Designing a nanobody against a bacterial 8-oxo-dGTP diphosphatase

The nanobody covers a pocket on bacterial 8-oxo-dGTP diphosphatase, together with the loops around it and a neighbouring charged helix. The pocket holds acidic side chains and is bordered by aromatic and aliphatic ones.

Target sequence: MKPIQPNIDVSCAIIEQDGQVLAAQRGEAMNMPLKWEFPGGKVEPHESAATCLRREIREELGVDIRIITALPPSEWSYPDFTITLYPFVCHLESGMLRLAEHRAVCWLSPEKLPTLDWAEADEPVLQDYFRYLKG

Starting nanobody: QVQLVESGGALVQPGGSLRLSCAASGFTVSSYTMRWYRQAPGKEREWVAGITSGSSATSYEDSVKGRFTISRDDARNTVYLQMNSLKPEDTAVYYCAKAGGGRDSIENPYWGQGTQVTVSS

Backbone model:
């Protein structure tokens, strides 16, 4: 029997400001509660990953971002579905952070990012970000 | 069973105002991000506005900022879109939507059937 698993496209933002990176903590009612993530959301069929990201960041954090570059897409398999993360390095363009859904956010220097309890799907994205910083 | 029923669409002159309503059943609107989308003839559906669960934080597409206001009435389980200073380019079918689950969930979004807004002199 050939299993068919849905694949969900997700965009996420690595938001840089003043040498630090924003990490967001998932809420207690969310899937994988209290894990840390790069904020973002599901890409809808009629929008690009970049358009999705700007919409999601406005909704979740109340700010506008400027996308600097894309990092390689990363796949992660859950028992019943796969996600493909499309990460973007971004700069905060305007607005004051306002948490609409996340429990907390923090700004950390890149070397301190590994100290957080990341969602498993975000770990490869974090490693790609470190490679990006070296290059 | 989830249902979203939009109403309030009408023919209106440029500069006019309308309030769209989205009556929801089968779920509690305050537990989800709710959005308005619109689709003009021959164009793709585009996001217009959103209101988040719990916090009621709102967000808007650039072309409607300052003119449109999304809100909700939790007691009536209803989402609204107040549209002011309407322009011919706002002519579209407007859809209310219940957002799906978060980025790591297979829960799909749900859209209503839409209500027609026409801005013409």

Numbering runs sequentially along each chain, not by an antibody scheme. The binder's CDR3 loop reaches target E37 and D122 in the pocket and runs past target K42. CDR1 and the framework meet the target helix from R55 to E59, while CDR2 lies against target A100. All structures here are computed, and every verdict on binding is a prediction from a modelled interface, not a measurement. Each mutant is made from the best design so far, called the incumbent.

We begin with G54R, at a CDR2 glycine that has no stable contact with the target. The modelled interface improves, and this mutant becomes the incumbent. The arginine rests against target E101 and hydrogen-bonds to the backbone of target H102, probably helping by spanning a gap that glycine leaves open.

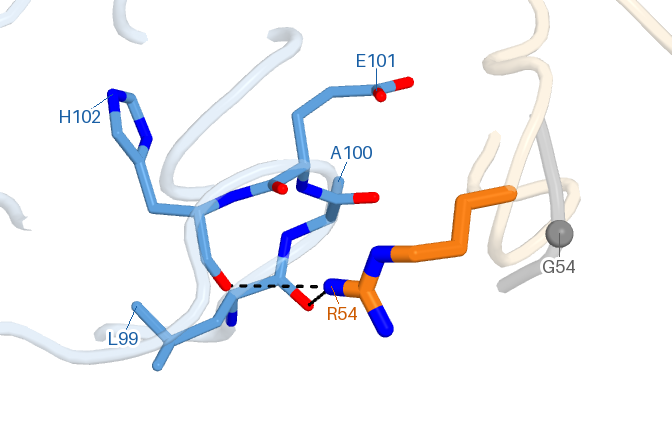
G54R beside target A100, E101 and H102, with the old side chain gray, the new one orange and target residues blue. The close-ups each come from a single predicted structure, whose polar contacts are dashed; only those that persist from model to model count as bonds in the text.

R103K/D104S changes the tip of CDR3. Binder R103 forms salt bridges with target E37 and D122, while binder D104 pairs with target R26 and hydrogen-bonds to target Y78. The modelled interface deteriorates sharply, and the binder cannot be placed reliably. Lysine keeps the charge but lacks arginine's broad hydrogen-bonding head, which may matter, although either mutation could be responsible.

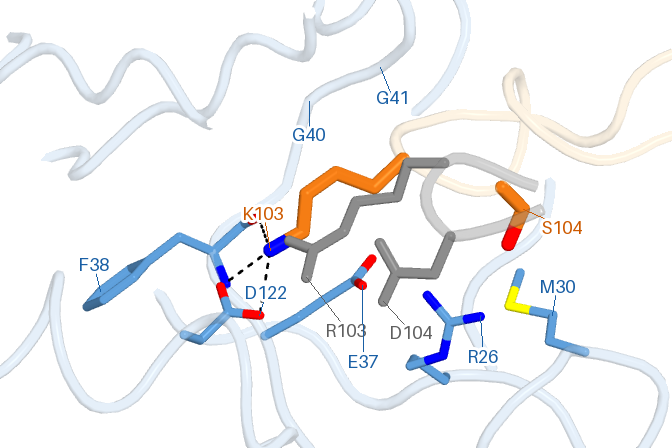
R103K/D104S near target R26, E37 and D122.

A57F replaces a CDR2 alanine that only grazes target R98 and A100. The result is a large deterioration, with no dependable pose. There may be too little room against this target loop for a phenyl ring.

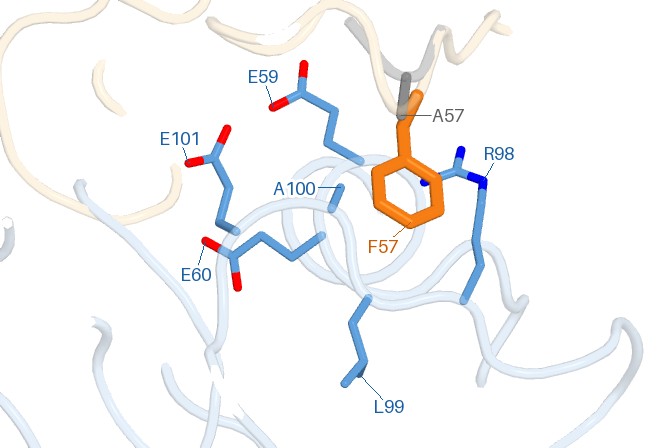
A57F, laid onto the earlier design's pose, near target R98, A100 and E101.

In P109I, the residue replaced is a CDR3 proline resting on target E44. The modelled interface deteriorates. Isoleucine still touches E44, but contacts slip elsewhere, including binder I106 with target I8 and binder S55's hydrogen bond to target A100. Proline's rigid backbone plausibly helps position the loop.

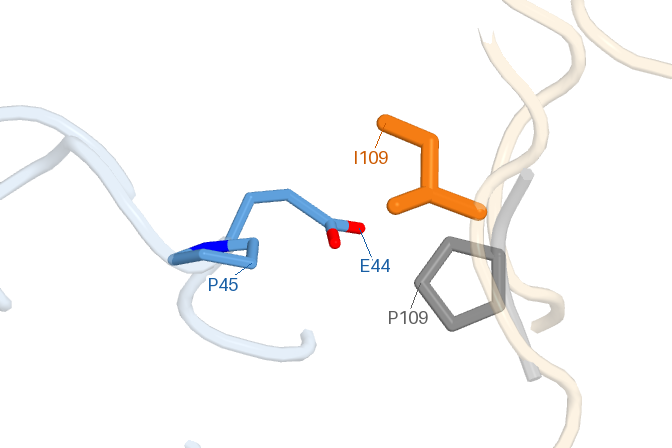
P109I beside target E44 and P45.

G102Q adds a side chain to a CDR3 glycine that just brushes target K42. The modelled interface improves, so G102Q joins G54R in the incumbent. The glutamine lies against target M30 and hydrogen-bonds to target R26 and the N31 backbone, while the loop gains hydrogen bonds to target K42. These gains seem to outweigh the lost salt bridge between binder D104 and target R26.

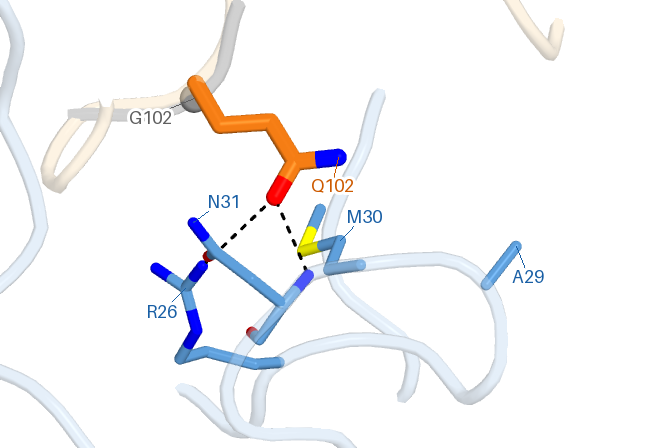
G102Q among target R26, A29, M30 and N31.

Next door, G101E alters another glycine in faint contact with target K42. Here the modelled interface deteriorates greatly. The glutamate forms no salt bridge with that lysine, and binder G100 and S105 lose hydrogen bonds to it. The loop may need glycine's flexibility here.

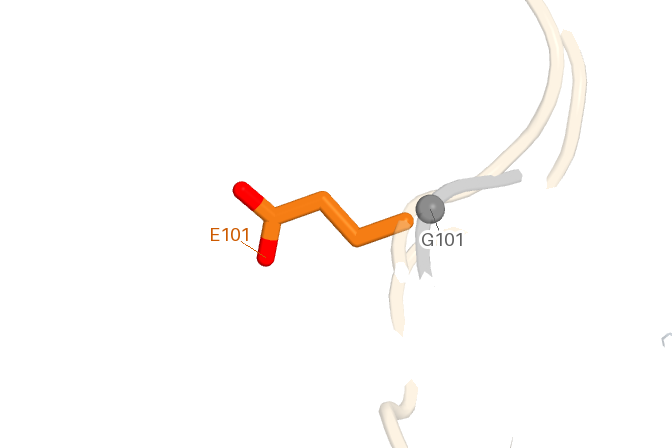
G101E, with no target residue close enough to be drawn.

T52R/Q102G replaces a CDR2 threonine lying on target E101 and removes the glutamine that engages target R26, M30 and N31. A steep deterioration follows. Binder R52 gains salt bridges to target E59 and E101, but the glutamine's contacts vanish. Undoing G102Q probably accounts for some of the damage, and the effect of T52R alone is unknown.

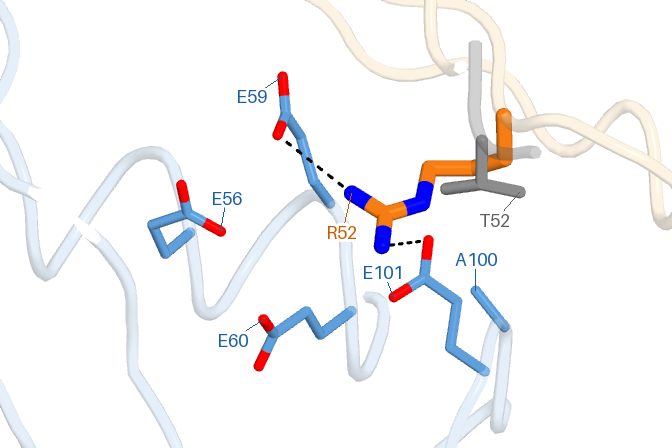
T52R near target E59, A100 and E101.

R35N shortens the CDR1 arginine that forms salt bridges with target E44, E56 and E59. The modelled interface deteriorates severely, and no trustworthy pose emerges. Asparagine presumably has neither the reach nor the charge to serve this acidic cluster.

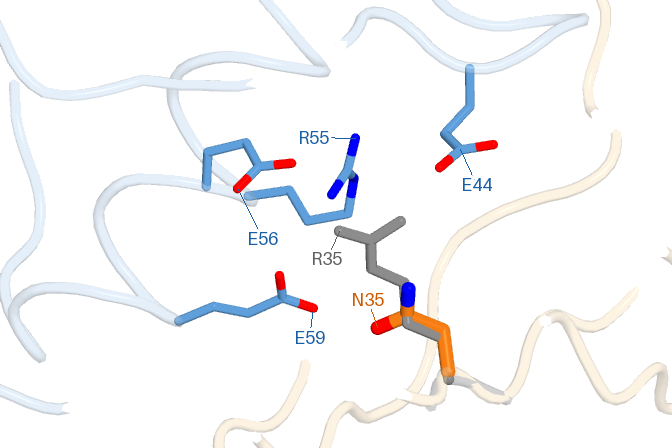
R35N, laid onto the earlier design's pose, with target E44, R55, E56 and E59.

G100D changes a CDR3 glycine whose backbone hydrogen-bonds to target K42. With it, the modelled interface deteriorates markedly. The aspartate finds no lasting partner, and binder Q102 loses its hydrogen bonds to target R26 and K42. A side chain here likely reshapes the loop, so a nearby lysine does not guarantee that an acid will help.

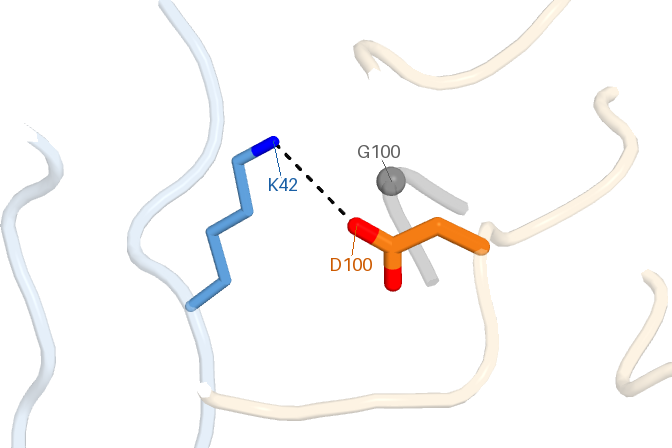
G100D beside target K42.

Q102L puts leucine in place of the glutamine that touches target M30 and hydrogen-bonds to target R26 and N31. The deterioration is large and leaves the binder's placement uncertain. Leucine brings bulk without side-chain hydrogen bonds, which suggests that the amide is what makes glutamine useful.

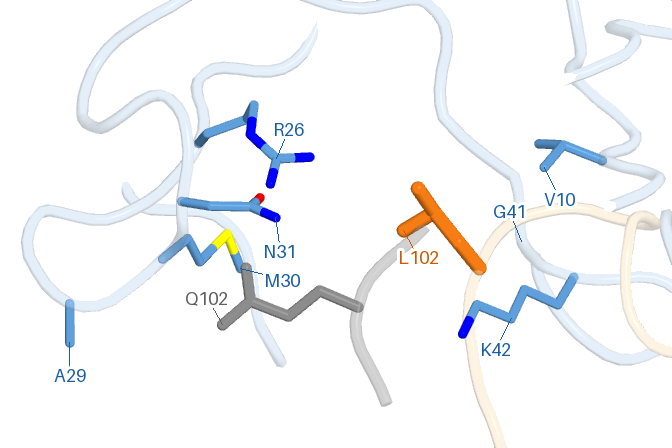
Q102L, laid onto the earlier design's pose, near target R26, M30 and N31.

S105N replaces a CDR3 serine that holds target K42 through both backbone and side chain. The modelled interface deteriorates. Only the backbone bond survives, and binder Q102 loses its bond to target R26. The short hydroxyl appears to fit this spot better than a longer amide.

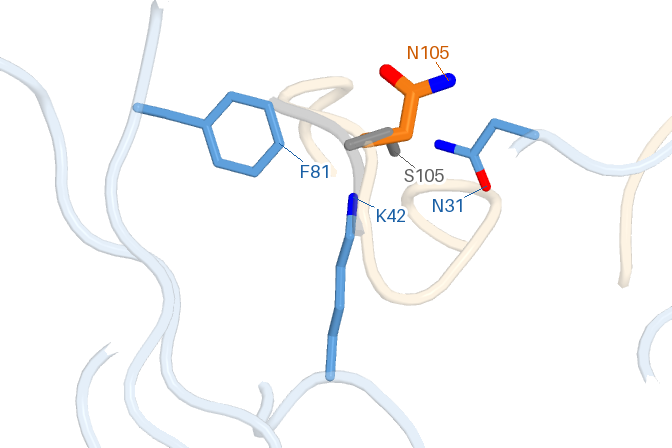
S105N with target N31, K42 and F81.

R54N/R103Y exchanges two binder arginines. In this incumbent R54 only skims target A100 and E101, whereas R103 pairs with target E37 and D122. The modelled interface deteriorates sharply, without a reliable pose. Losing the positive charge in the acidic pocket is a likely cause, though the mutations are not separated.

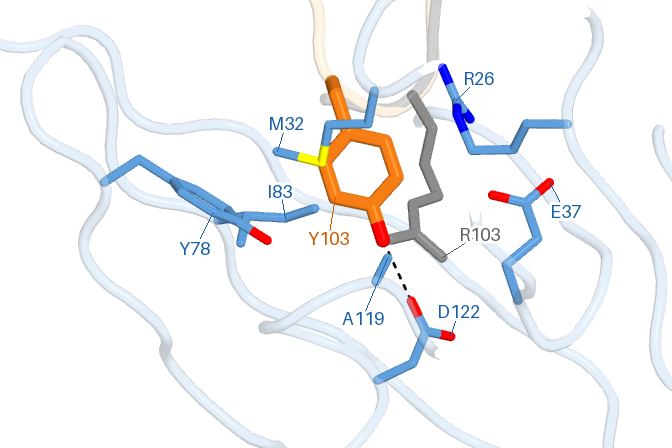
R103Y among target R26, E37, Y78 and D122.

P109K returns to the binder proline lying against target E44. The modelled interface deteriorates heavily, and no convincing placement is found. Lysine could in principle pair with the glutamate, but this result and P109I together suggest that the proline's shape matters more.

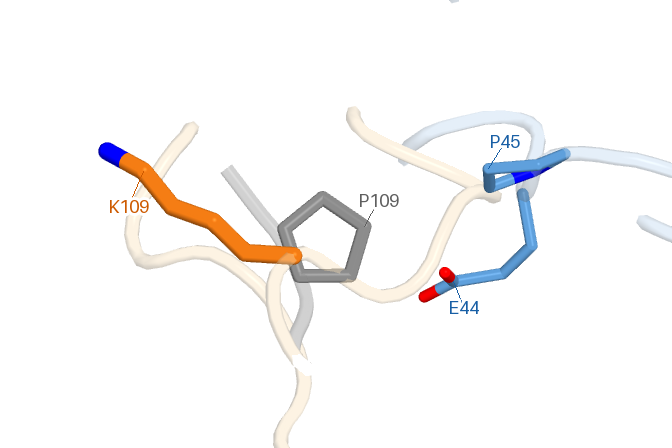
P109K, laid onto the earlier design's pose, beside target E44 and P45.

G100K/G101Q replaces both binder glycines near target K42, the first bonded to it through the backbone and the second scarcely touching it. The outcome is a major deterioration. Binder K100 has no stable contact, while binder Q101 now lies against target E60 and E101. That change of partners suggests a rearranged loop, consistent with the single mutations at these glycines.

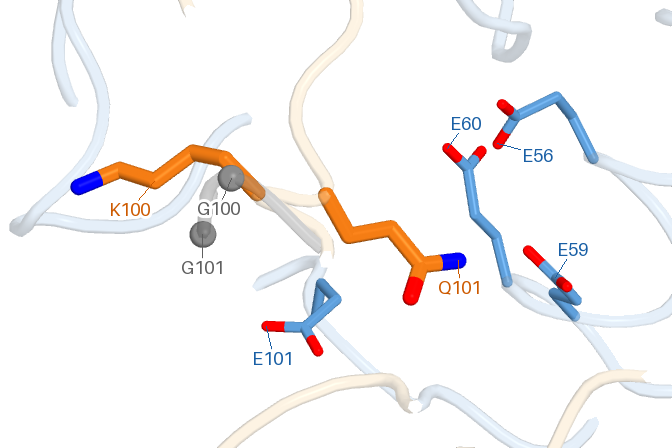
G100K/G101Q, with the old binder laid onto the new pose, near target E56, E59, E60 and E101.

S55T/D104Y alters a CDR2 serine bonded to the backbone of target A100 and the CDR3 aspartate that contacts target N31, M32 and Y78. The modelled interface improves, and both mutations enter the incumbent. Threonine keeps the serine's contacts. Tyrosine retains the backbone bond to target N31 and spreads across target R26, M32, Y78, F81 and I83, although binder Q102 and S105 lose hydrogen bonds to target K42. An aromatic ring should suit this largely hydrophobic rim, but neither mutation is tested alone.

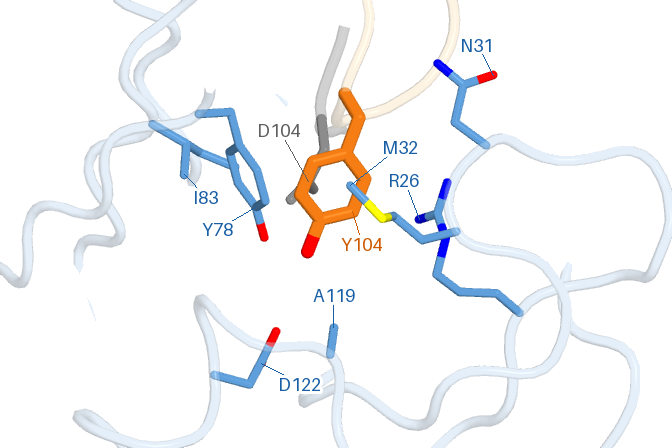
D104Y among target R26, N31, M32, Y78 and I83.

R103W places tryptophan where the binder's arginine pairs with target E37 and D122 and bonds to the backbone of target F38. The modelled interface deteriorates greatly. The ring touches target V10, K42 and L85 and hydrogen-bonds to target E37, but the salt bridges are gone and binder Y104 loses its packing with target N31 and F81. Filling the pocket apparently cannot replace matching its charge.

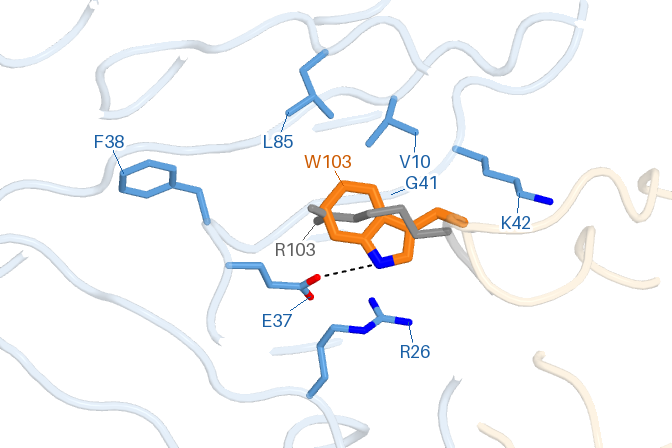
R103W with target V10, E37, K42 and L85.

R54Y/S59F changes two CDR2 residues: the arginine, now bonded to the backbone of target E101 and H102, and a serine resting on target R58 and E59. The modelled interface deteriorates substantially. Phenylalanine keeps the serine's partners, but tyrosine merely grazes target A100, and binder T55 loses its hydrogen bond there. A looser hold on this target loop may be the cause, though added bulk against the helix could also contribute.

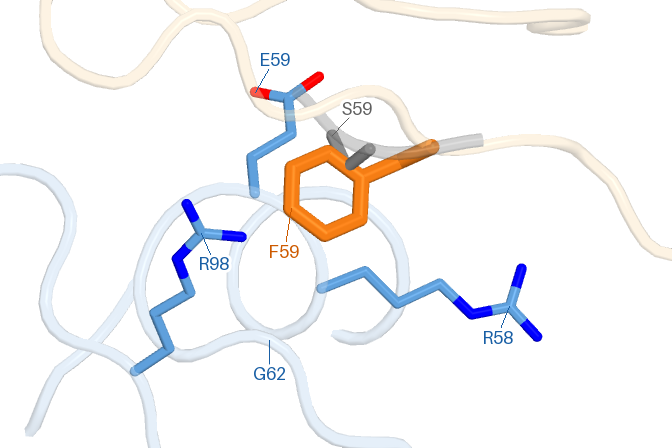
S59F near target R58, E59, G62 and R98.

The best design overall carries G54R/S55T/G102Q/D104Y. Its modelled interface is greatly improved over the start, and its pose is predicted with confidence.

Final nanobody: QVQLVESGGALVQPGGSLRLSCAASGFTVSSYTMRWYRQAPGKEREWVAGITSRTSATSYEDSVKGRFTISRDDARNTVYLQMNSLKPEDTAVYYCAKAGGQRYSIENPYWGQGTQVTVSS

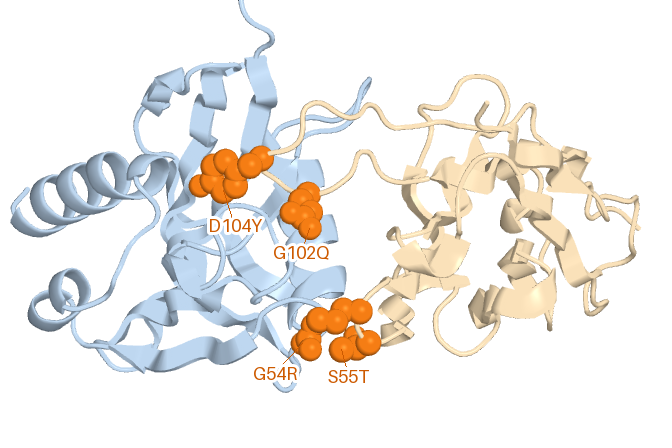
The final complex, with the target pale blue, the binder pale orange and the side chains that differ from the start as orange spheres.

The predictions favor a binder that meets the target's acidic sites with arginine: R103 for target E37 and D122, and R35 for target E44, E56 and E59. At the pocket's rim they favor glutamine at binder position 102 and tyrosine at 104, the latter tested only alongside T55. In CDR2 they favor a long hydrogen-bond donor at 54 and small residues at 55 and 57, facing the target loop from R98 to H102. Binder framework residues W47 and D62 contact the target helix, though no mutant tests them.

The predictions also favor keeping the binder residues that appear to shape CDR3 along target K42 and E44: glycine at 100 and 101, serine at 105 and proline at 109. The changes to avoid are an aromatic ring at binder position 57 or 103, a hydrophobic replacement at 102, loss of the arginine at 35, and charges added at those glycines or the proline simply because an opposite charge lies nearby.